Substitutions in a nanobody against a bacterial thioesterase domain

The target is a bacterial thioesterase domain-containing protein: MLSTEQMNAHTRNTLVGHLGIDFTVSEDGYVEATMPVDERTIQSYGYLHGGATIALAETVAGVGTFSIALPDKSCVGMQISASHISSARTGETVVAKGQIIHRGKSTHVWDVNVYAVDDNRLISTIRVTNAIVKNRNPSIFAE

The starting nanobody, numbered sequentially rather than by an antibody scheme: EVQLVESGGGLVQAGGSLRLSCVASGIDLDVAVMAWYRQPPGNERDWVATIVFDLTWYADSVKGRFTVSRDNAKNTLYLQMNSLEPEDTATYYCWDKNRNIWGQGTLVTVSS

All structures here, and every gain, loss or lack of change, are computed estimates rather than measurements.

Q: The first candidate changes the binder by Phe53→Asn + Asp54→Gln + Trp95→Thr. In CDR2, Phe53 rests on target Gln6 and Ala9, and Asp54 hydrogen-bonds to Gln6; in CDR3, Trp95 lies against target Asn135. What happens?

A: Predicted affinity decreases sharply, and no reliable pose emerges. Losing two aromatic surfaces may be responsible. The starting design remains the parent sequence, the best so far, on which each candidate is built.

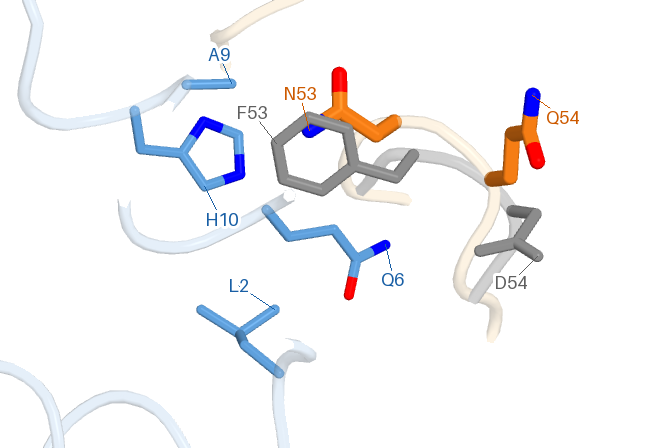
Phe53→Asn + Asp54→Gln near target Gln6 and Ala9, with old side chains gray, new ones orange and target residues blue. In every panel, a dashed line is a polar contact in that particular model; the text goes by what most predictions agree on, which may be fewer bonds.

Q: What about Val33→Ala + Val52→Met + Lys97→Gln? Val33 in CDR1 contacts target Phe66, Val52 in CDR2 grazes Leu2 and Leu70, and Lys97 in CDR3 touches Ser74 and hydrogen-bonds to the Lys73 backbone.

A: This candidate is expected to be a much stronger binder and becomes the parent sequence. Met52 reaches target Leu2, His10 and Phe66, Ala33 still touches Phe66, and Gln97 adds a Phe66 contact while keeping the backbone bond. Methionine plausibly fills a largely nonpolar space, though the three changes are not separated here.

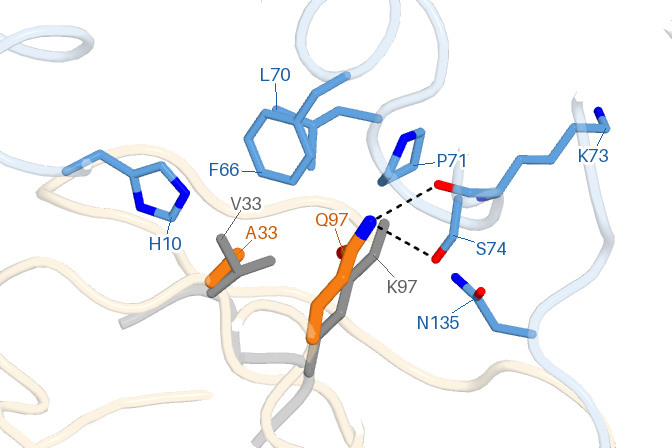
Lys97→Gln + Val33→Ala near target Phe66, Lys73 and Ser74.

Q: Binder residues Ala33, Met52 and Gln97 all touch target Phe66. How does Ala33→Glu + Met52→Phe + Gln97→Tyr fare?

A: It is predicted to bind far more weakly and is dropped. Its placement is uncertain, but a charge and two rigid rings may crowd Phe66.

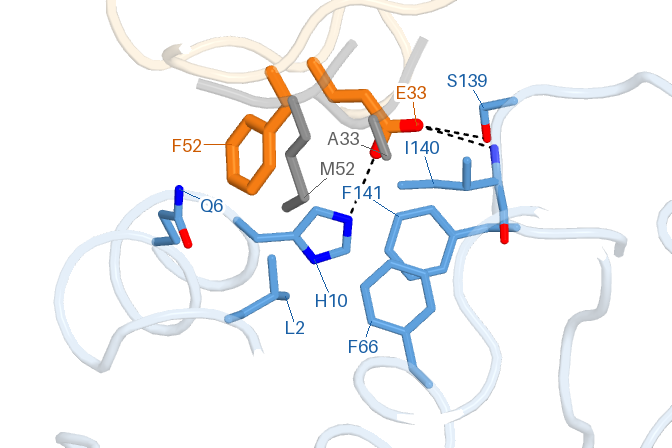
Met52→Phe + Ala33→Glu near target Leu2, His10 and Phe66.

Q: Binder Asp54 now only brushes target Gln6. What does Asp54→His do?

A: Predicted affinity is lower, so Asp54 stays. Histidine makes the same marginal contact, leaving the loss unexplained.

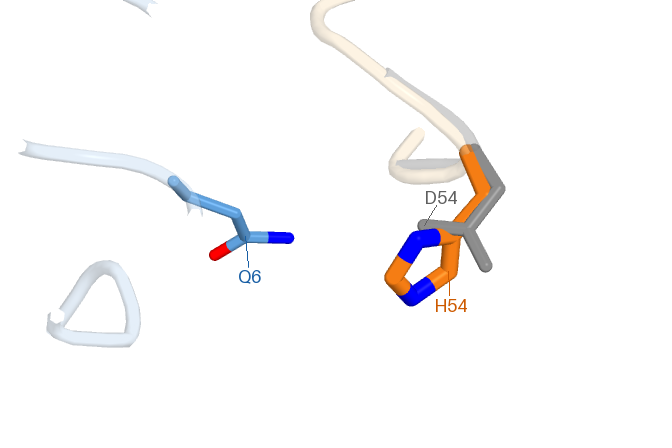
Asp54→His beside target Gln6.

Q: Next comes Val31→Thr + Phe53→Leu + Gln97→Leu. Val31 in CDR1 contacts target Ala9 and His10, its backbone bonding to His10. Phe53 covers Gln6, Ala9 and His10, while Gln97 meets Phe66 and the Lys73 backbone. What is the result?

A: The combination is expected to reduce affinity greatly and is discarded. No dependable pose is found. Leucine supplies neither Phe53's ring nor Gln97's hydrogen-bonding amide, and either loss could matter.

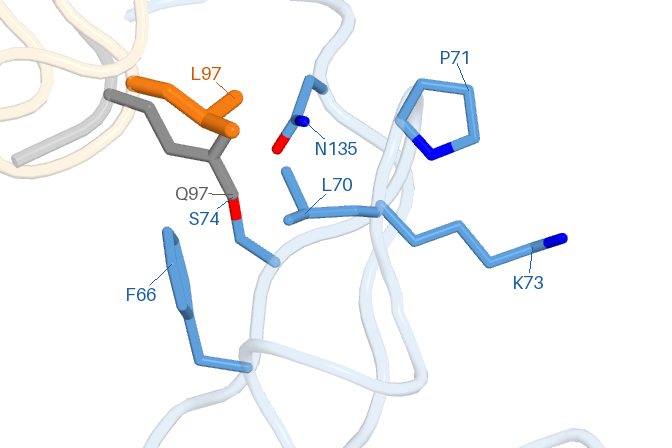
Gln97→Leu laid onto the parent's pose, near target Phe66 and Lys73.

Q: With Phe53 on the target's Gln6–His10 helix and Trp95 on target Asn135, what follows from Phe53→Tyr + Trp95→Thr?

A: Predicted affinity is much lower, and the parent sequence stands. Tyr53 hydrogen-bonds to the backbone of target Gln6 and His10, and binder Gln97 gains bonds to the Pro71 backbone and Asn135. Thr95, however, makes no lasting contact. The extra bonds evidently fail to offset the cost of one or both substitutions.

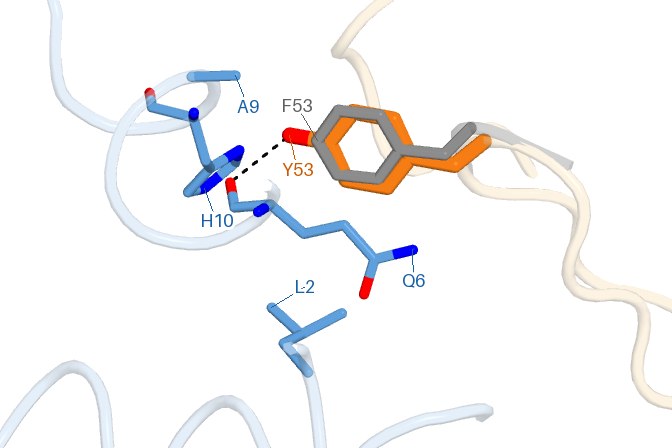
Phe53→Tyr beside target Gln6, Ala9 and His10.

Q: Trp57 in CDR2 lies against target Pro71. What is the effect of Trp57→Asp?

A: The candidate is expected to be a far weaker binder, with no trustworthy pose, so Trp57 stays. Aromatic rings stack well on proline, and a small charged side chain probably cannot replace that surface.

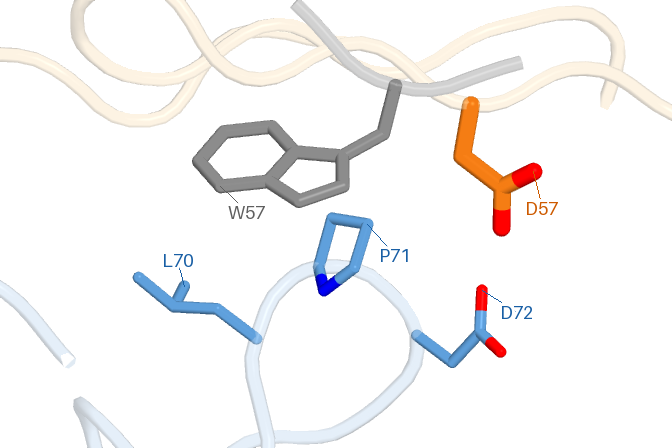
Trp57→Asp near target Leu70, Pro71 and Asp72.

Q: How about Thr50→Ile + Leu55→Arg + Asn98→Asp? In CDR2, Thr50 touches target Pro71 and bonds to its backbone, while Leu55 skims Leu2 and Gln6. Asn98 in CDR3 hydrogen-bonds to target His10.

A: Predicted affinity decreases steeply, and none of the three is kept. The complex cannot be placed reliably. Losing Thr50's hydroxyl and introducing two charges are both possible causes.

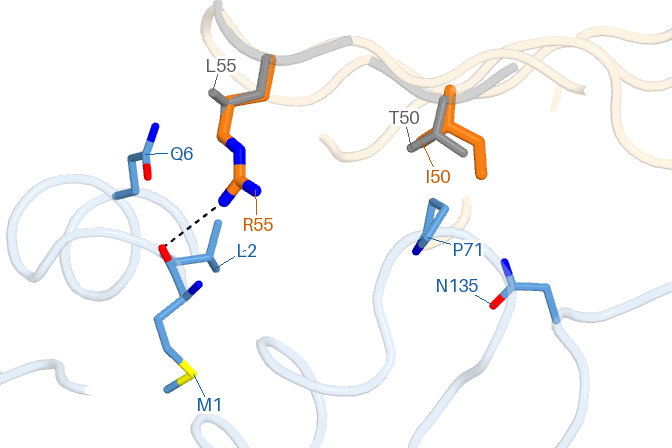
Thr50→Ile + Leu55→Arg near target Leu2, Gln6 and Pro71.

Q: Asn100 in CDR3 contacts target Phe141. What does Asn100→His bring?

A: It is expected to enhance affinity and enters the parent sequence. His100 keeps the Phe141 contact and also touches and hydrogen-bonds to target Ser74, while binder Gln97 gains a bond to Asn135. A polar ring seems suited to a spot with both aromatic and polar neighbors.

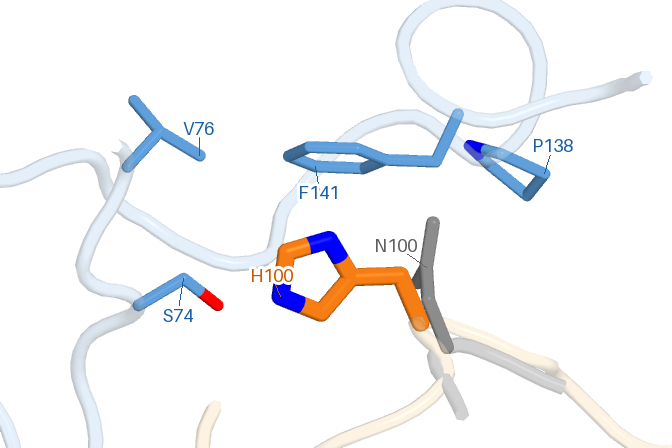
Asn100→His near target Ser74 and Phe141.

Q: Met52 contacts target Leu2, His10 and Phe66, and His100 contacts Ser74 and Phe141. What if both revert, with Met52→Val + His100→Asn?

A: The candidate is predicted to bind much more weakly and is set aside, lacking a credible pose. It differs from the well-placed second candidate only at position 52, which suggests that methionine's reach matters.

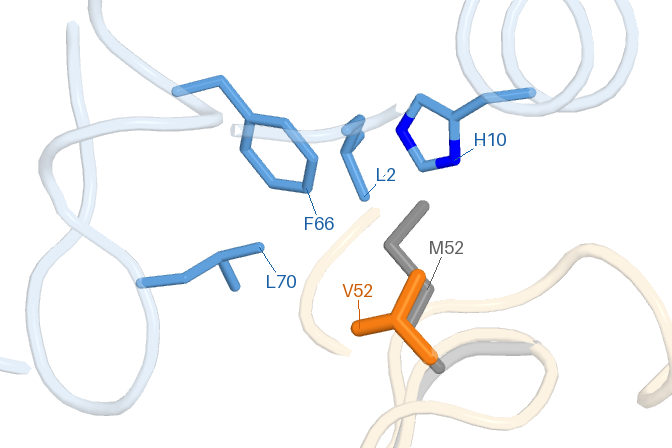
Met52→Val near target Leu2, His10 and Phe66.

Q: Consider Val31→Tyr + Thr50→Tyr + Asn98→Gln. Val31 sits on target Ala9 and His10, Thr50 on Pro71, and Asn98 on His10 and Phe66. How does affinity respond?

A: Predicted affinity is far lower, leaving the parent sequence in place. The binding geometry is unresolved, but three larger side chains may not fit these close contacts.

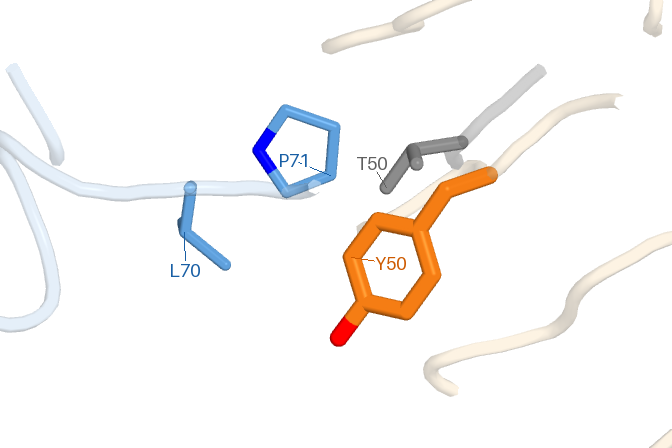
Thr50→Tyr beside target Leu70 and Pro71.

Q: Asn98 hydrogen-bonds to target His10 and touches Phe66. What does Asn98→Gly do?

A: Predicted affinity is essentially unchanged, and Asn98 is retained. Glycine has no stable contact, and the bonds from Gln97 to target Asn135 and from His100 to target Ser74 also disappear. These interactions may contribute little, or something unseen may compensate.

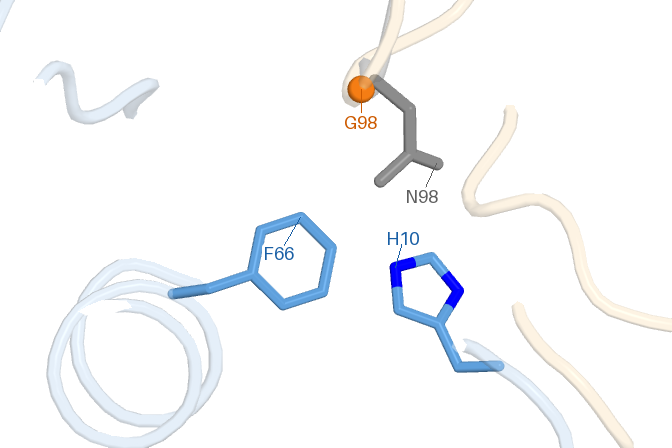
Asn98→Gly near target His10 and Phe66.

Q: Phe53 spans target Gln6, Ala9 and His10. How does Phe53→Thr compare?

A: It is expected to reduce affinity and is not adopted. Thr53 offers only a hydrogen bond to Gln6, and other contacts lapse, including binder Glu44's salt bridge to target Arg136. A small polar group apparently cannot replace a nonpolar ring on this helix.

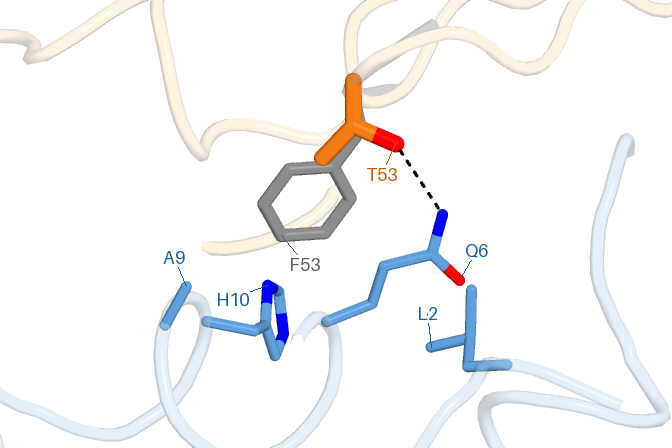
Phe53→Thr beside target Gln6, Ala9 and His10.

Q: Gln97 touches target Phe66 and hydrogen-bonds to Asn135 and the Lys73 backbone. What comes of Gln97→Ile?

A: This candidate is predicted to bind more weakly, so Gln97 stays. Ile97 rests on target Ser74 without either bond. Binder Trp95 gains a bond to Asn135, but position 97 appears to need its own hydrogen-bond donor.

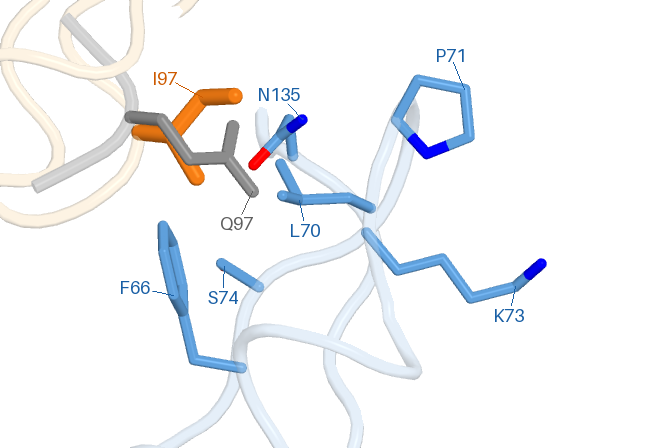
Gln97→Ile near target Phe66, Lys73, Ser74 and Asn135.

Q: Thr56 in CDR2 has no persistent target contact, and Trp95 lies on target Asn135. What happens with Thr56→Leu + Trp95→Leu?

A: Predicted affinity increases, and both substitutions join the parent sequence. Leu56 still makes no steady contact, and Leu95 keeps touching Asn135. Binder Gln97 trades its Asn135 bond for one to the Pro71 backbone and one from its own backbone to Ser74. The smaller Leu95 may let CDR3 settle differently, though neither substitution is tested alone.

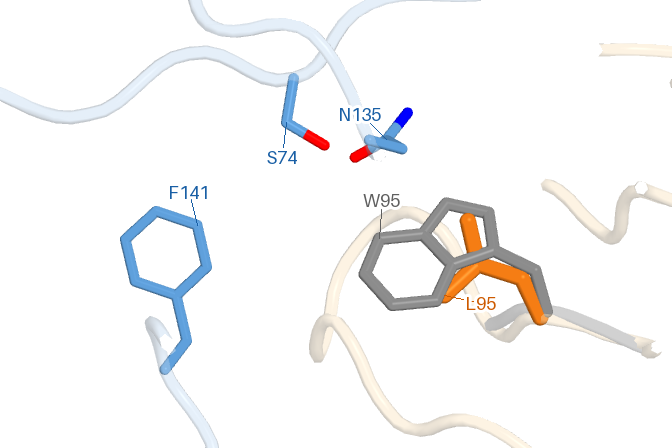
Trp95→Leu near target Ser74, Asn135 and Phe141.

Q: Phe53 rests on target Gln6 and Ala9. What does Phe53→Tyr do by itself?

A: It is expected to be a much weaker binder, and Phe53 stays. Tyr53 again bonds to the backbone of target Gln6 and His10, but the Ala9 contact goes, as does binder Val31's packing against His10. Accommodating the hydroxyl probably shifts the ring from its favored position.

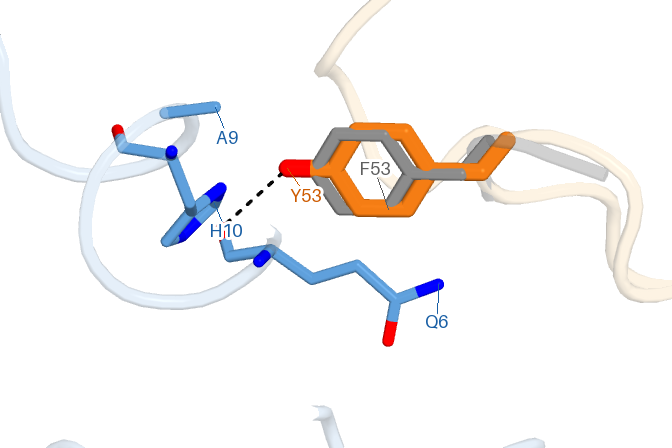
Phe53→Tyr beside target Gln6, Ala9 and His10.

The best design overall carries Val33→Ala + Val52→Met + Thr56→Leu + Trp95→Leu + Lys97→Gln + Asn100→His and is predicted to bind far more tightly than the starting nanobody: EVQLVESGGGLVQAGGSLRLSCVASGIDLDVAAMAWYRQPPGNERDWVATIMFDLLWYADSVKGRFTVSRDNAKNTLYLQMNSLEPEDTATYYCLDQNRHIWGQGTLVTVSS

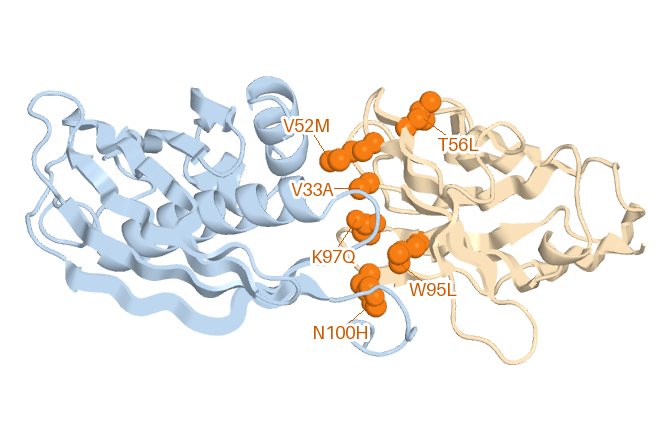
The final complex, with the target pale blue, the binder pale orange and side chains that differ from the start as orange spheres.

Against this target, the predictions favor a flexible nonpolar methionine at binder position 52, reaching target Leu2, His10 and Phe66, and phenylalanine at 53 over Gln6 and Ala9. They favor tryptophan at 57 against target Leu70 and Pro71, a hydrogen-bonding glutamine at 97 facing the Pro71–Ser74 backbone, and histidine at 100 beside Phe141, finally bonding to Asn135. Leucine at 95 is compatible with the Asn135 contact.

Binder Val31 and Thr50 also hold modelled contacts, though neither is varied alone, as do the untested framework residues Tyr37, Glu44, Trp47 and Trp102. Asn98 appears dispensable. The predictions argue against shortening Met52, putting a hydroxyl at 53, replacing Asp54 with histidine or Trp57 with aspartate, and making 97 nonpolar. An added hydrogen bond does not guarantee higher predicted affinity, especially when it costs packing.